The surface the binder covers is a mixed one. Several helices and the loops beside them offer a greasy patch with aromatic rings, a group of lysines, scattered acidic side chains, and stretches of exposed backbone that can take hydrogen bonds. The target is a PIN domain-containing protein from Acidobacteriota; many PIN domains are nucleases that cut RNA. All structures and binding effects described here are computer predictions, and none has been measured.

The target chain: MKYLVDTVVWLWSLDSVERLGTEGREILENGREEIYLSAASCWELSIKMRLGKLNFPGPPAHYVPKFMAKQGLRPLPVTHSHAAKVYDLPAHHRDPFDRLLIAQSVLEELVILTSDRVFEKYPVQLVWCG

The binder is a 78-residue minibinder, and the work begins from this sequence: QSKKDEEKAKPKLIRLLRIMKRRRRRQKGEEEENEEEEEAETEEKIEKVAKKKEKSGGKMTIMSLLAAVIDLEDAEEQ

Two of its helices, the first and the third, meet the target. On helix 1, R23 reaches the target's backbone at N30, E33, Q71 and G72 with hydrogen bonds and lies against E29, G31 and I35. Nearby, Q27 bonds to the backbone of G72, M20 covers K70 and Q71, L16 meets L14, and I19 meets E29. On helix 3, M63, L66 and A67 face the greasy patch around the target's L14, F56, P57, Y63 and F67. Further along, D71 bonds to Y63, while E73 and D74 pair with the lysines K70 and K66. Each variant below carries two mutations and is compared with the best design so far.

The first variant has S to L at position 64 and A to M at position 67, both on helix 3. If these mutations are made, the binder is predicted to bind the target far worse. In the starting design S64 only grazes the target's P57, while A67 nestles among P57, Y63 and F67. With L64 and M67 the model finds no placement it trusts, so there are no new contacts to read. Two larger side chains may crowd a spot that suits small ones, though the pair cannot be separated. The starting design stays the reference.

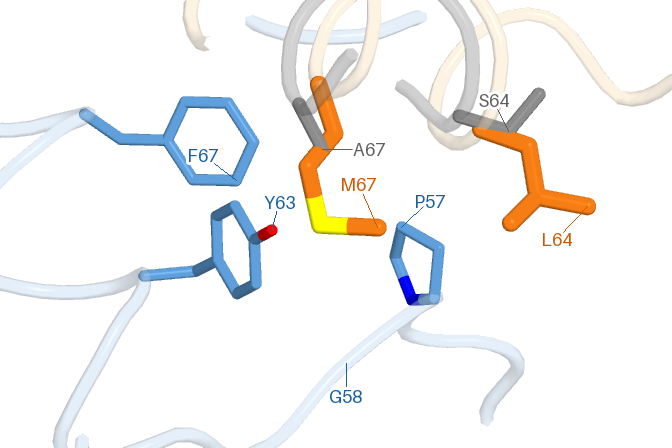
Close-up of S to L at position 64 and A to M at position 67, with the old side chains in gray, the new ones in orange, and the target's P57, G58, Y63 and F67 in blue. Throughout, dashed lines are the polar contacts of just the one model drawn; the description keeps to bonds found in a majority of the models.

Next come Q to M at position 27 on helix 1 and L to M at position 66 on helix 3. The double substitution is predicted to reduce affinity for the target. Q27 holds the backbone of G72 with a hydrogen bond; M27 touches G31 and G72 but cannot make that bond. M66 keeps L66's contact with F67 and adds L14. Losing a polar contact at 27 plausibly outweighs the extra greasy one, but the variant does not isolate either mutation. Neither is kept.

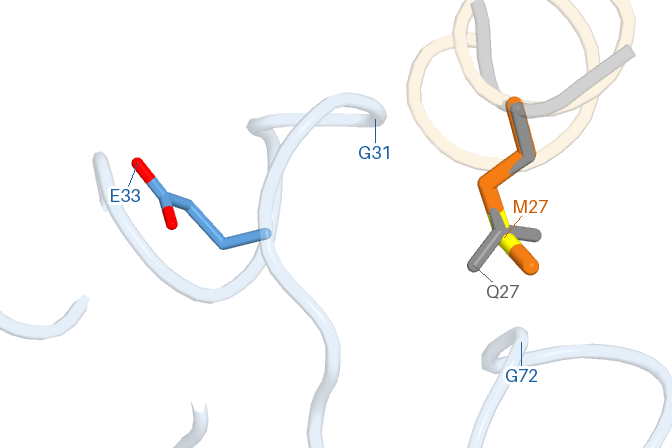
Close-up of Q to M at position 27, with the target's G31, E33 and G72.

The next variant puts acids on helix 1: M to D at position 20 and R to E at position 23. The change is predicted to hurt binding badly. D20 does find a partner, a salt bridge with the target's K70. E23, however, keeps none of R23's contacts, neither the hydrogen bonds to backbone nor the contact with E29, G31 and I35. The whole binder shifts, and Q27 loses its bond to G72. A negative charge is a poor fit beside the target's E29 and E33, which probably contributes. The best design so far is unchanged.

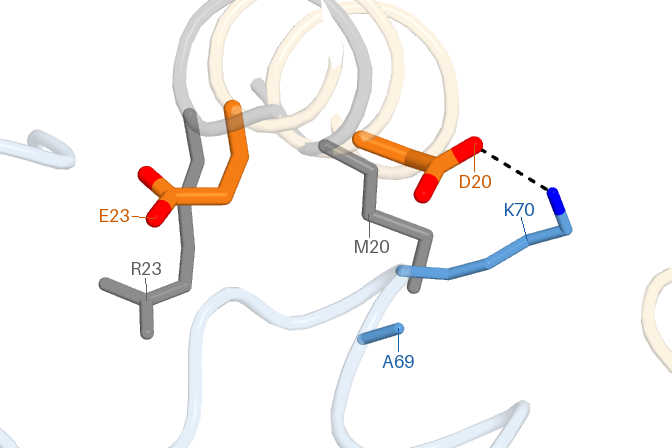
Close-up of M to D at position 20 and R to E at position 23, with the old binder laid onto the new pose and the target's A69 and K70 shown.

Now M to L at position 20 on helix 1 is combined with I to E at position 62, the first residue of helix 3. If both are made, the binder is predicted to bind the target far worse. L20 still touches Q71 but gives up K70. I62 rests against the target's D15; E62 stays there, and its own backbone bonds to D15, yet its acidic side chain now sits near another acid. That repulsion is a likely part of the loss. R23 also drops its bond to the backbone of G72. Both mutations are set aside.

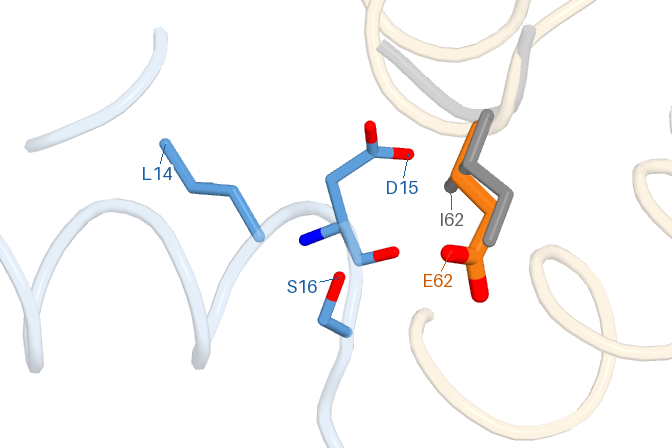
Close-up of I to E at position 62, with the target's L14, D15 and S16.

R to M at position 24 on helix 1 and A to Y at position 67 on helix 3 are tried together. This double substitution is predicted to reduce affinity for the target greatly. R24 merely brushes A69 and K70 beforehand, whereas A67 sits against P57, Y63 and F67. Once again the model gives no trustworthy placement, so the new contacts are unknown. A tyrosine is far bulkier than alanine and may not fit there, but M24 could share the blame. The starting design remains the reference.

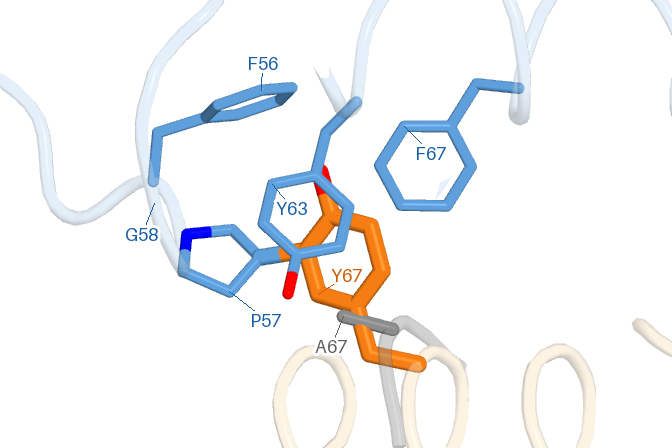
Close-up of A to Y at position 67, with the target's F56, P57, G58, Y63 and F67.

Two mutations on helix 1 follow: P to R at position 11 and I to V at position 19. The change is predicted to help binding. Position 11 makes no lasting contact with the target as either proline or arginine. Position 19 touches the target's E29 before and after, with valine simply the slightly smaller side chain. The contacts do not explain the gain, and nothing here says which mutation brings it. Both R11 and V19 are carried forward in the new best design so far.

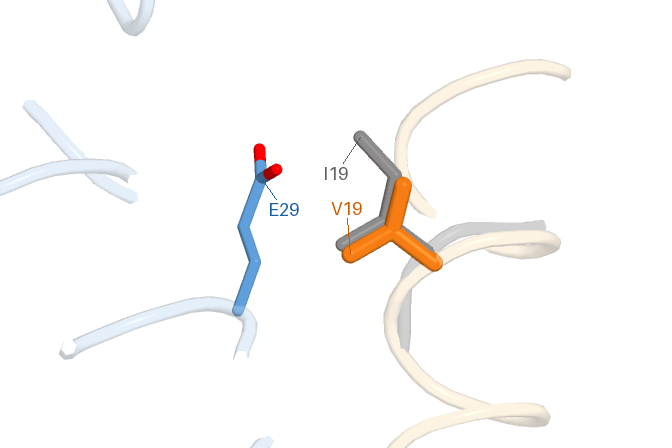
Close-up of I to V at position 19, with the target's E29.

On that background come R to Y at position 15 on helix 1 and T to V at position 61, in the loop before helix 3. If they are made, the binder is predicted to bind the target worse. R15 forms a salt bridge with the target's E29, although the target's own R25 lies close by with the same charge. Y15 hydrogen-bonds to both R25 and E29 and also touches V17. Position 61 contacts nothing in either form. Meanwhile L16 moves from L14 to V17. Trading a charge pair for neutral contacts may cost something, but the gains make this only a partial explanation. Neither mutation is kept.

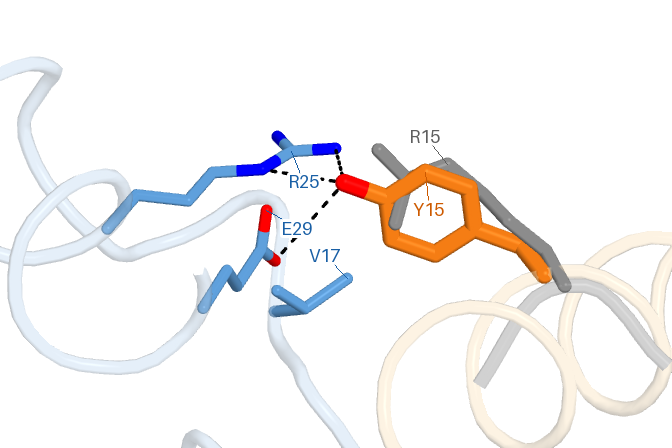
Close-up of R to Y at position 15, with the target's V17, R25 and E29.

The next pair is L to A at position 16 on helix 1 and I to P at position 62, where helix 3 starts. The double substitution is predicted to enhance affinity for the target. L16 sits against L14; A16 does little more than skim S13, L14 and V17. P62 keeps the contact with D15. Around them, V19 gains V17 and L28, and K12 gains a hydrogen bond to S16, while R26, Q27 and I70 each give up a contact. The smaller residue at 16 may let helix 1 settle closer, and proline is usually tolerated at the start of a helix. The credit belongs to the pair. A16 and P62 join R11 and V19 in the best design so far.

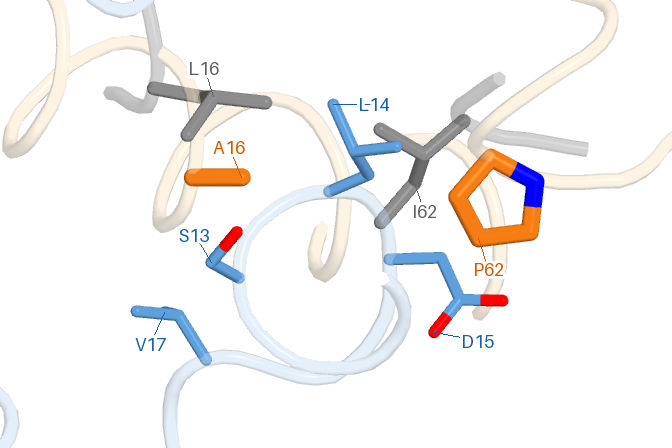
Close-up of L to A at position 16 and I to P at position 62, with the target's S13, L14, D15 and V17.

M to I at position 20 on helix 1 is paired with D to N at position 74 on helix 3. The change is predicted to be about neutral for binding. In this background M20 touches L14, K70 and Q71; I20 keeps the last two and loses L14. N74, having no charge, no longer pairs with the target's K66. D71 also lets go of Y63, while R22 and I70 pick up contacts with E29 and K70. The small losses and gains may roughly cancel. With no clear gain, M20 and D74 stay.

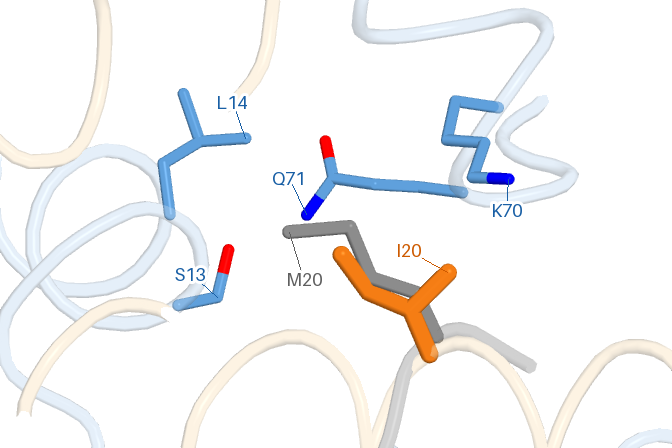
Close-up of M to I at position 20, with the target's S13, L14, K70 and Q71.

R to F at position 23 on helix 1 is now tried with A to R at position 67 on helix 3. If both are made, the binder is predicted to bind the target far worse. R23 bonds to the backbone of E33, Q71 and G72 and lies along L28, E29, G31 and I35. F23 still touches N30, G31, E33 and I35, but makes none of those bonds. R67 gains hydrogen bonds to Y63 and to the backbone of P57, yet loses F67. An aromatic ring cannot replace arginine's polar contacts, which probably matters here, although R67 is a second possible cause. R23 and A67 are retained.

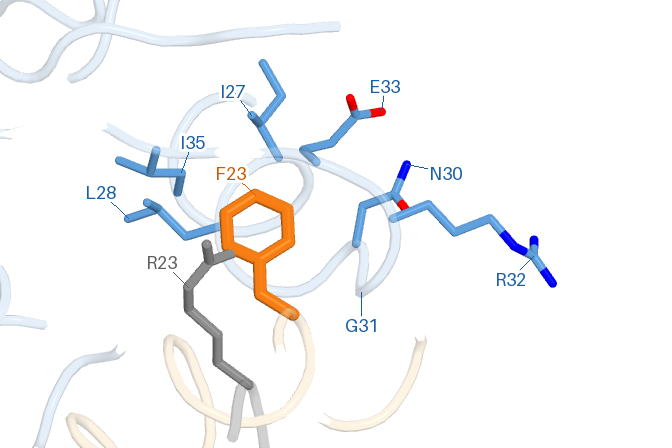
Close-up of R to F at position 23, with the target's I27, L28, N30, G31, R32, E33 and I35.

This variant has Q to N at position 27 on helix 1 and M to Q at position 63 on helix 3. The double substitution is predicted to reduce affinity for the target. N27 still meets G31 but loses the hydrogen bond to the backbone of G72; its side chain is one carbon shorter. M63 sits in the greasy patch against L11, L14, D15, F56, P57 and F67. Q63 gives up L11 and F56 and gains a hydrogen bond to D15. A polar group in greasy surroundings is a plausible cost, as is the lost bond at 27. The best design so far stands.

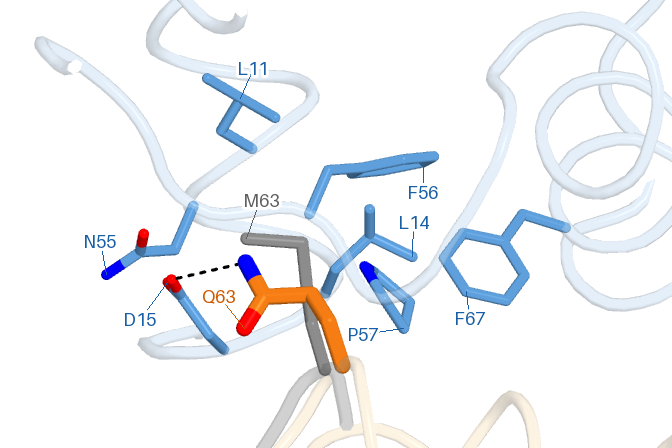
Close-up of M to Q at position 63, with the target's L11, L14, D15, N55, F56, P57 and F67.

R to N at position 26 on helix 1 goes together with E to W at position 73 on helix 3. The change is predicted to hurt binding. N26 keeps the one contact R26 has, a hydrogen bond to the backbone of E29. E73 forms a salt bridge with the target's K70; W73 lies against that lysine without the opposite charge. The lost charge pair is the clearer candidate for the drop, but N26 is not cleared by this test. Both original residues stay.

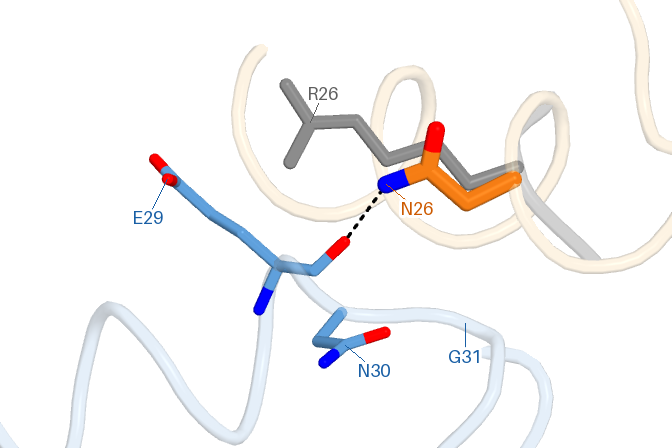
Close-up of R to N at position 26, with the target's E29, N30 and G31.

Two glutamates come next, K to E at position 12 on helix 1 and L to E at position 66 on helix 3. If they are made, the binder is predicted to bind the target far worse. K12 pairs with the target's E18 and hydrogen-bonds to S16; E12 instead faces E18 with the same charge. L66 rests on F67, and E66 still touches F67 and now K70, but brings a charge to a greasy contact. V19 also loses V17 and L28. Repulsion at 12 and a buried charge at 66 both look unfavorable, and their shares are unknown. Neither is carried forward.

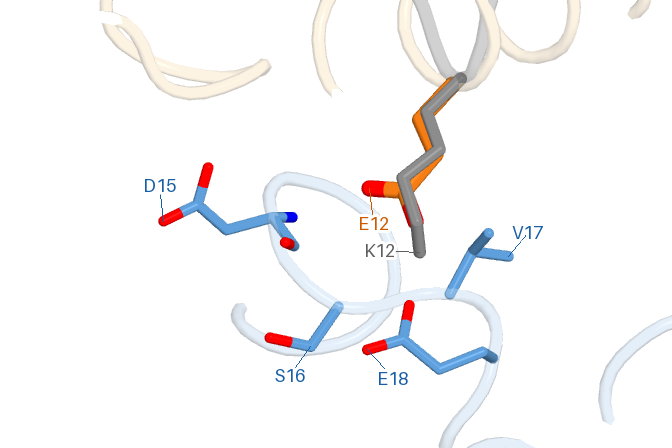
Close-up of K to E at position 12, with the old binder laid onto the new pose and the target's D15, S16, V17 and E18 shown.

The neighboring arginines on helix 1 change next: R to H at position 22 and R to Q at position 23. This double substitution is predicted to reduce affinity for the target greatly. R22 pairs with the target's E29, and H22 makes no lasting contact at all. Q23 keeps a hydrogen bond to the backbone of E33 and its touch on G31, but loses the bonds to Q71 and G72 and the contact with L28, E29 and I35. The smaller, uncharged side chain probably covers too little, while the missing salt bridge at 22 may add to the loss. Both arginines remain.

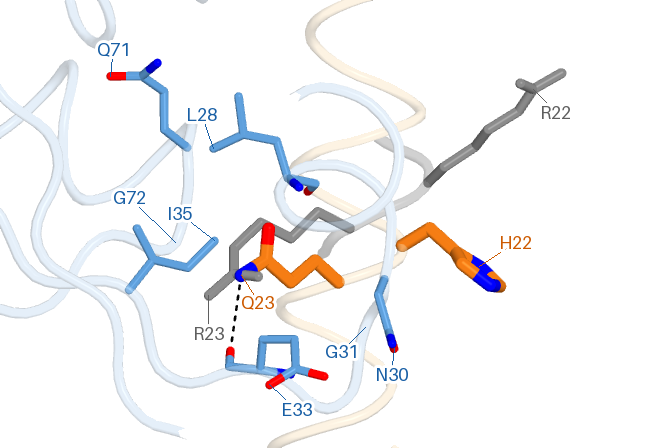
Close-up of R to H at position 22 and R to Q at position 23, with the target's L28, N30, G31, E33, I35, Q71 and G72.

Q to M at position 27 on helix 1 returns, this time with P to Y at position 62 at the start of helix 3. The change is predicted to hurt binding. M27 touches G31 and G72 but again lacks the hydrogen bond to the backbone of G72. Y62 keeps D15 and adds a hydrogen bond to the backbone of L14. Nearby, M63 loses L11 and D15. Tyrosine's bulk may disturb that neighbor, and methionine cannot replace glutamine's polar contact; the variant does not weigh one against the other. Q27 and P62 stay.

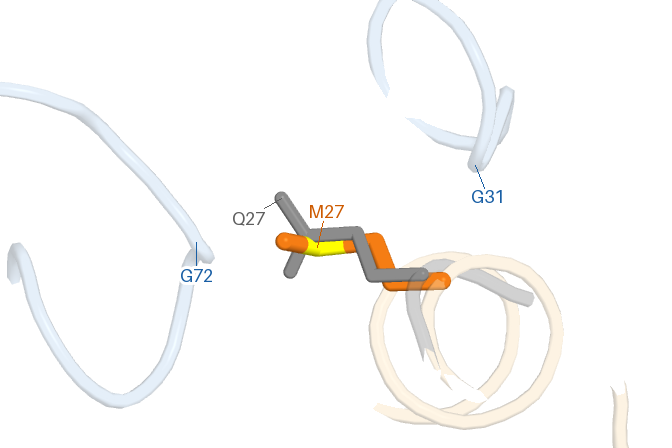
Close-up of Q to M at position 27, with the target's G31 and G72.

R to K at position 23 and Q to N at position 27 are both on helix 1. If they are made, the binder is predicted to bind the target far worse. K23 keeps the positive charge and bonds to the backbone of L28 and Q71, but no longer to E33 or G72, and of R23's other contacts only G31 remains. N27 just skims G31 and loses G72. Charge alone therefore seems not to be enough at 23: lysine has fewer groups for hydrogen bonding than arginine. N27 may well add to the loss. The best design so far is unchanged.

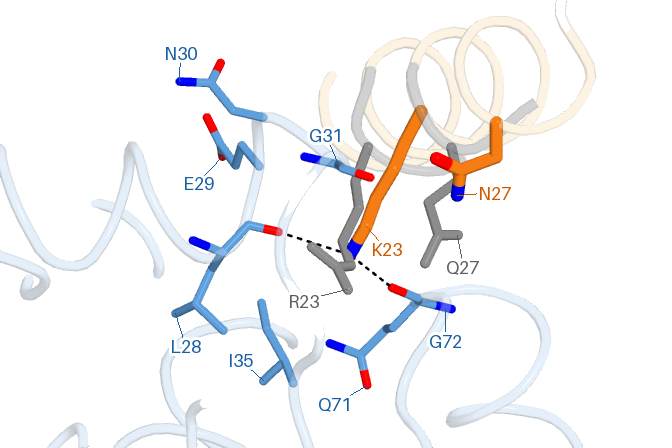
Close-up of R to K at position 23 and Q to N at position 27, with the target's L28, E29, N30, G31, I35, Q71 and G72.

M to T at position 20 on helix 1 is tested with A to S at position 50 on helix 2. The double substitution is predicted to reduce affinity for the target. M20 spans L14, K70 and Q71, while the shorter T20 reaches only K70. Position 50 has no contact with the target in either form. The lost greasy surface at 20 is the likelier reason, though an effect of S50 on the binder's own fold cannot be excluded. Neither mutation is kept.

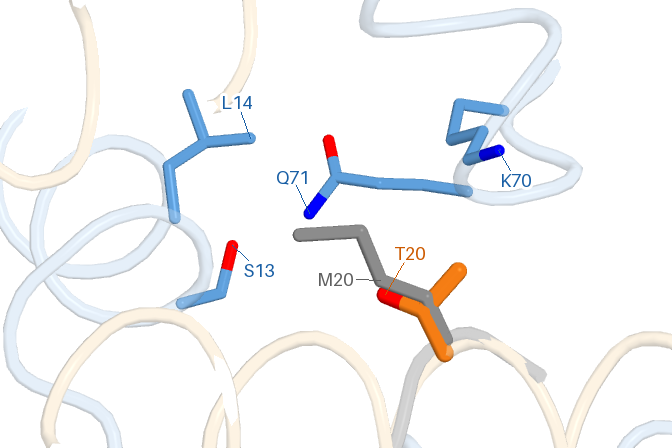
Close-up of M to T at position 20, with the target's S13, L14, K70 and Q71.

E to A at position 44 on helix 2 comes with D to E at position 71 on helix 3. The change is predicted to be about neutral for binding. Position 44 touches nothing on the target before or after. D71 bonds to Y63, and E71 bonds to both Y63 and H62. The longer acid keeps the same charge and the same main partner, which fits the flat result. With no clear gain, E44 and D71 stay.

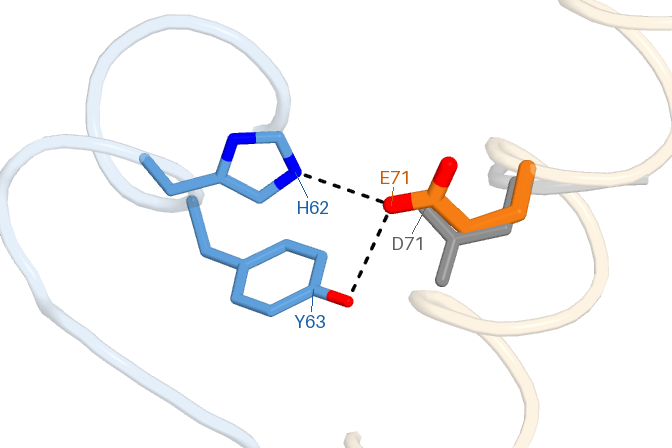
Close-up of D to E at position 71, with the target's H62 and Y63.

The best design overall therefore carries four mutations relative to the start, R11, A16, V19 and P62, and is predicted to bind far better than the starting design: QSKKDEEKAKRKLIRALRVMKRRRRRQKGEEEENEEEEEAETEEKIEKVAKKKEKSGGKMTPMSLLAAVIDLEDAEEQ

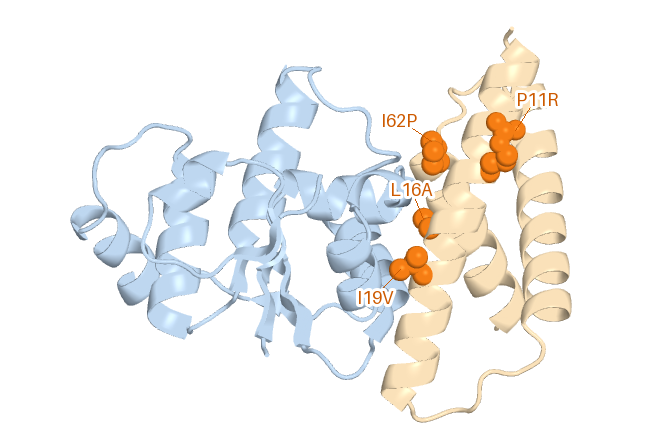
The whole final complex, with the target in pale blue, the binder in pale orange, and the side chains that differ from the start as orange spheres.

Taken together, the predictions favor a binder that grips this target with two helices of different character. Every variant pairs two mutations, so each lesson about a single position is tentative.

On helix 1, position 23 favors arginine: glutamate, phenylalanine, glutamine and lysine all appear in variants predicted to be far worse, and each loses much of its hold on the target's backbone. Position 27 favors glutamine, since methionine and asparagine both lose the bond to G72 and appear only in weaker variants. Basic residues at 12 and 22 suit the target's E18 and E29. Position 20 favors a greasy side chain with some reach; isoleucine comes out about even, threonine worse, and leucine and aspartate sit in much weaker pairs. The gains with valine at 19 and alanine at 16 come in pairs and cannot be assigned to either residue alone.

On helix 3, the predictions favor methionine at 63 and leucine at 66 against the greasy patch, and a small alanine at 67, where methionine, tyrosine and arginine all appear in much weaker variants. Proline at 62 does well beside D15, while glutamate there invites repulsion. Acids at 71 and 73 suit Y63 and K70; the one at 74 pairs with K66 but may be less essential.

What to avoid, as far as these predictions go, is acid near the target's own acids, bulk at 67, charge in the greasy patch, and any replacement that gives up the hydrogen bonds to the target's backbone.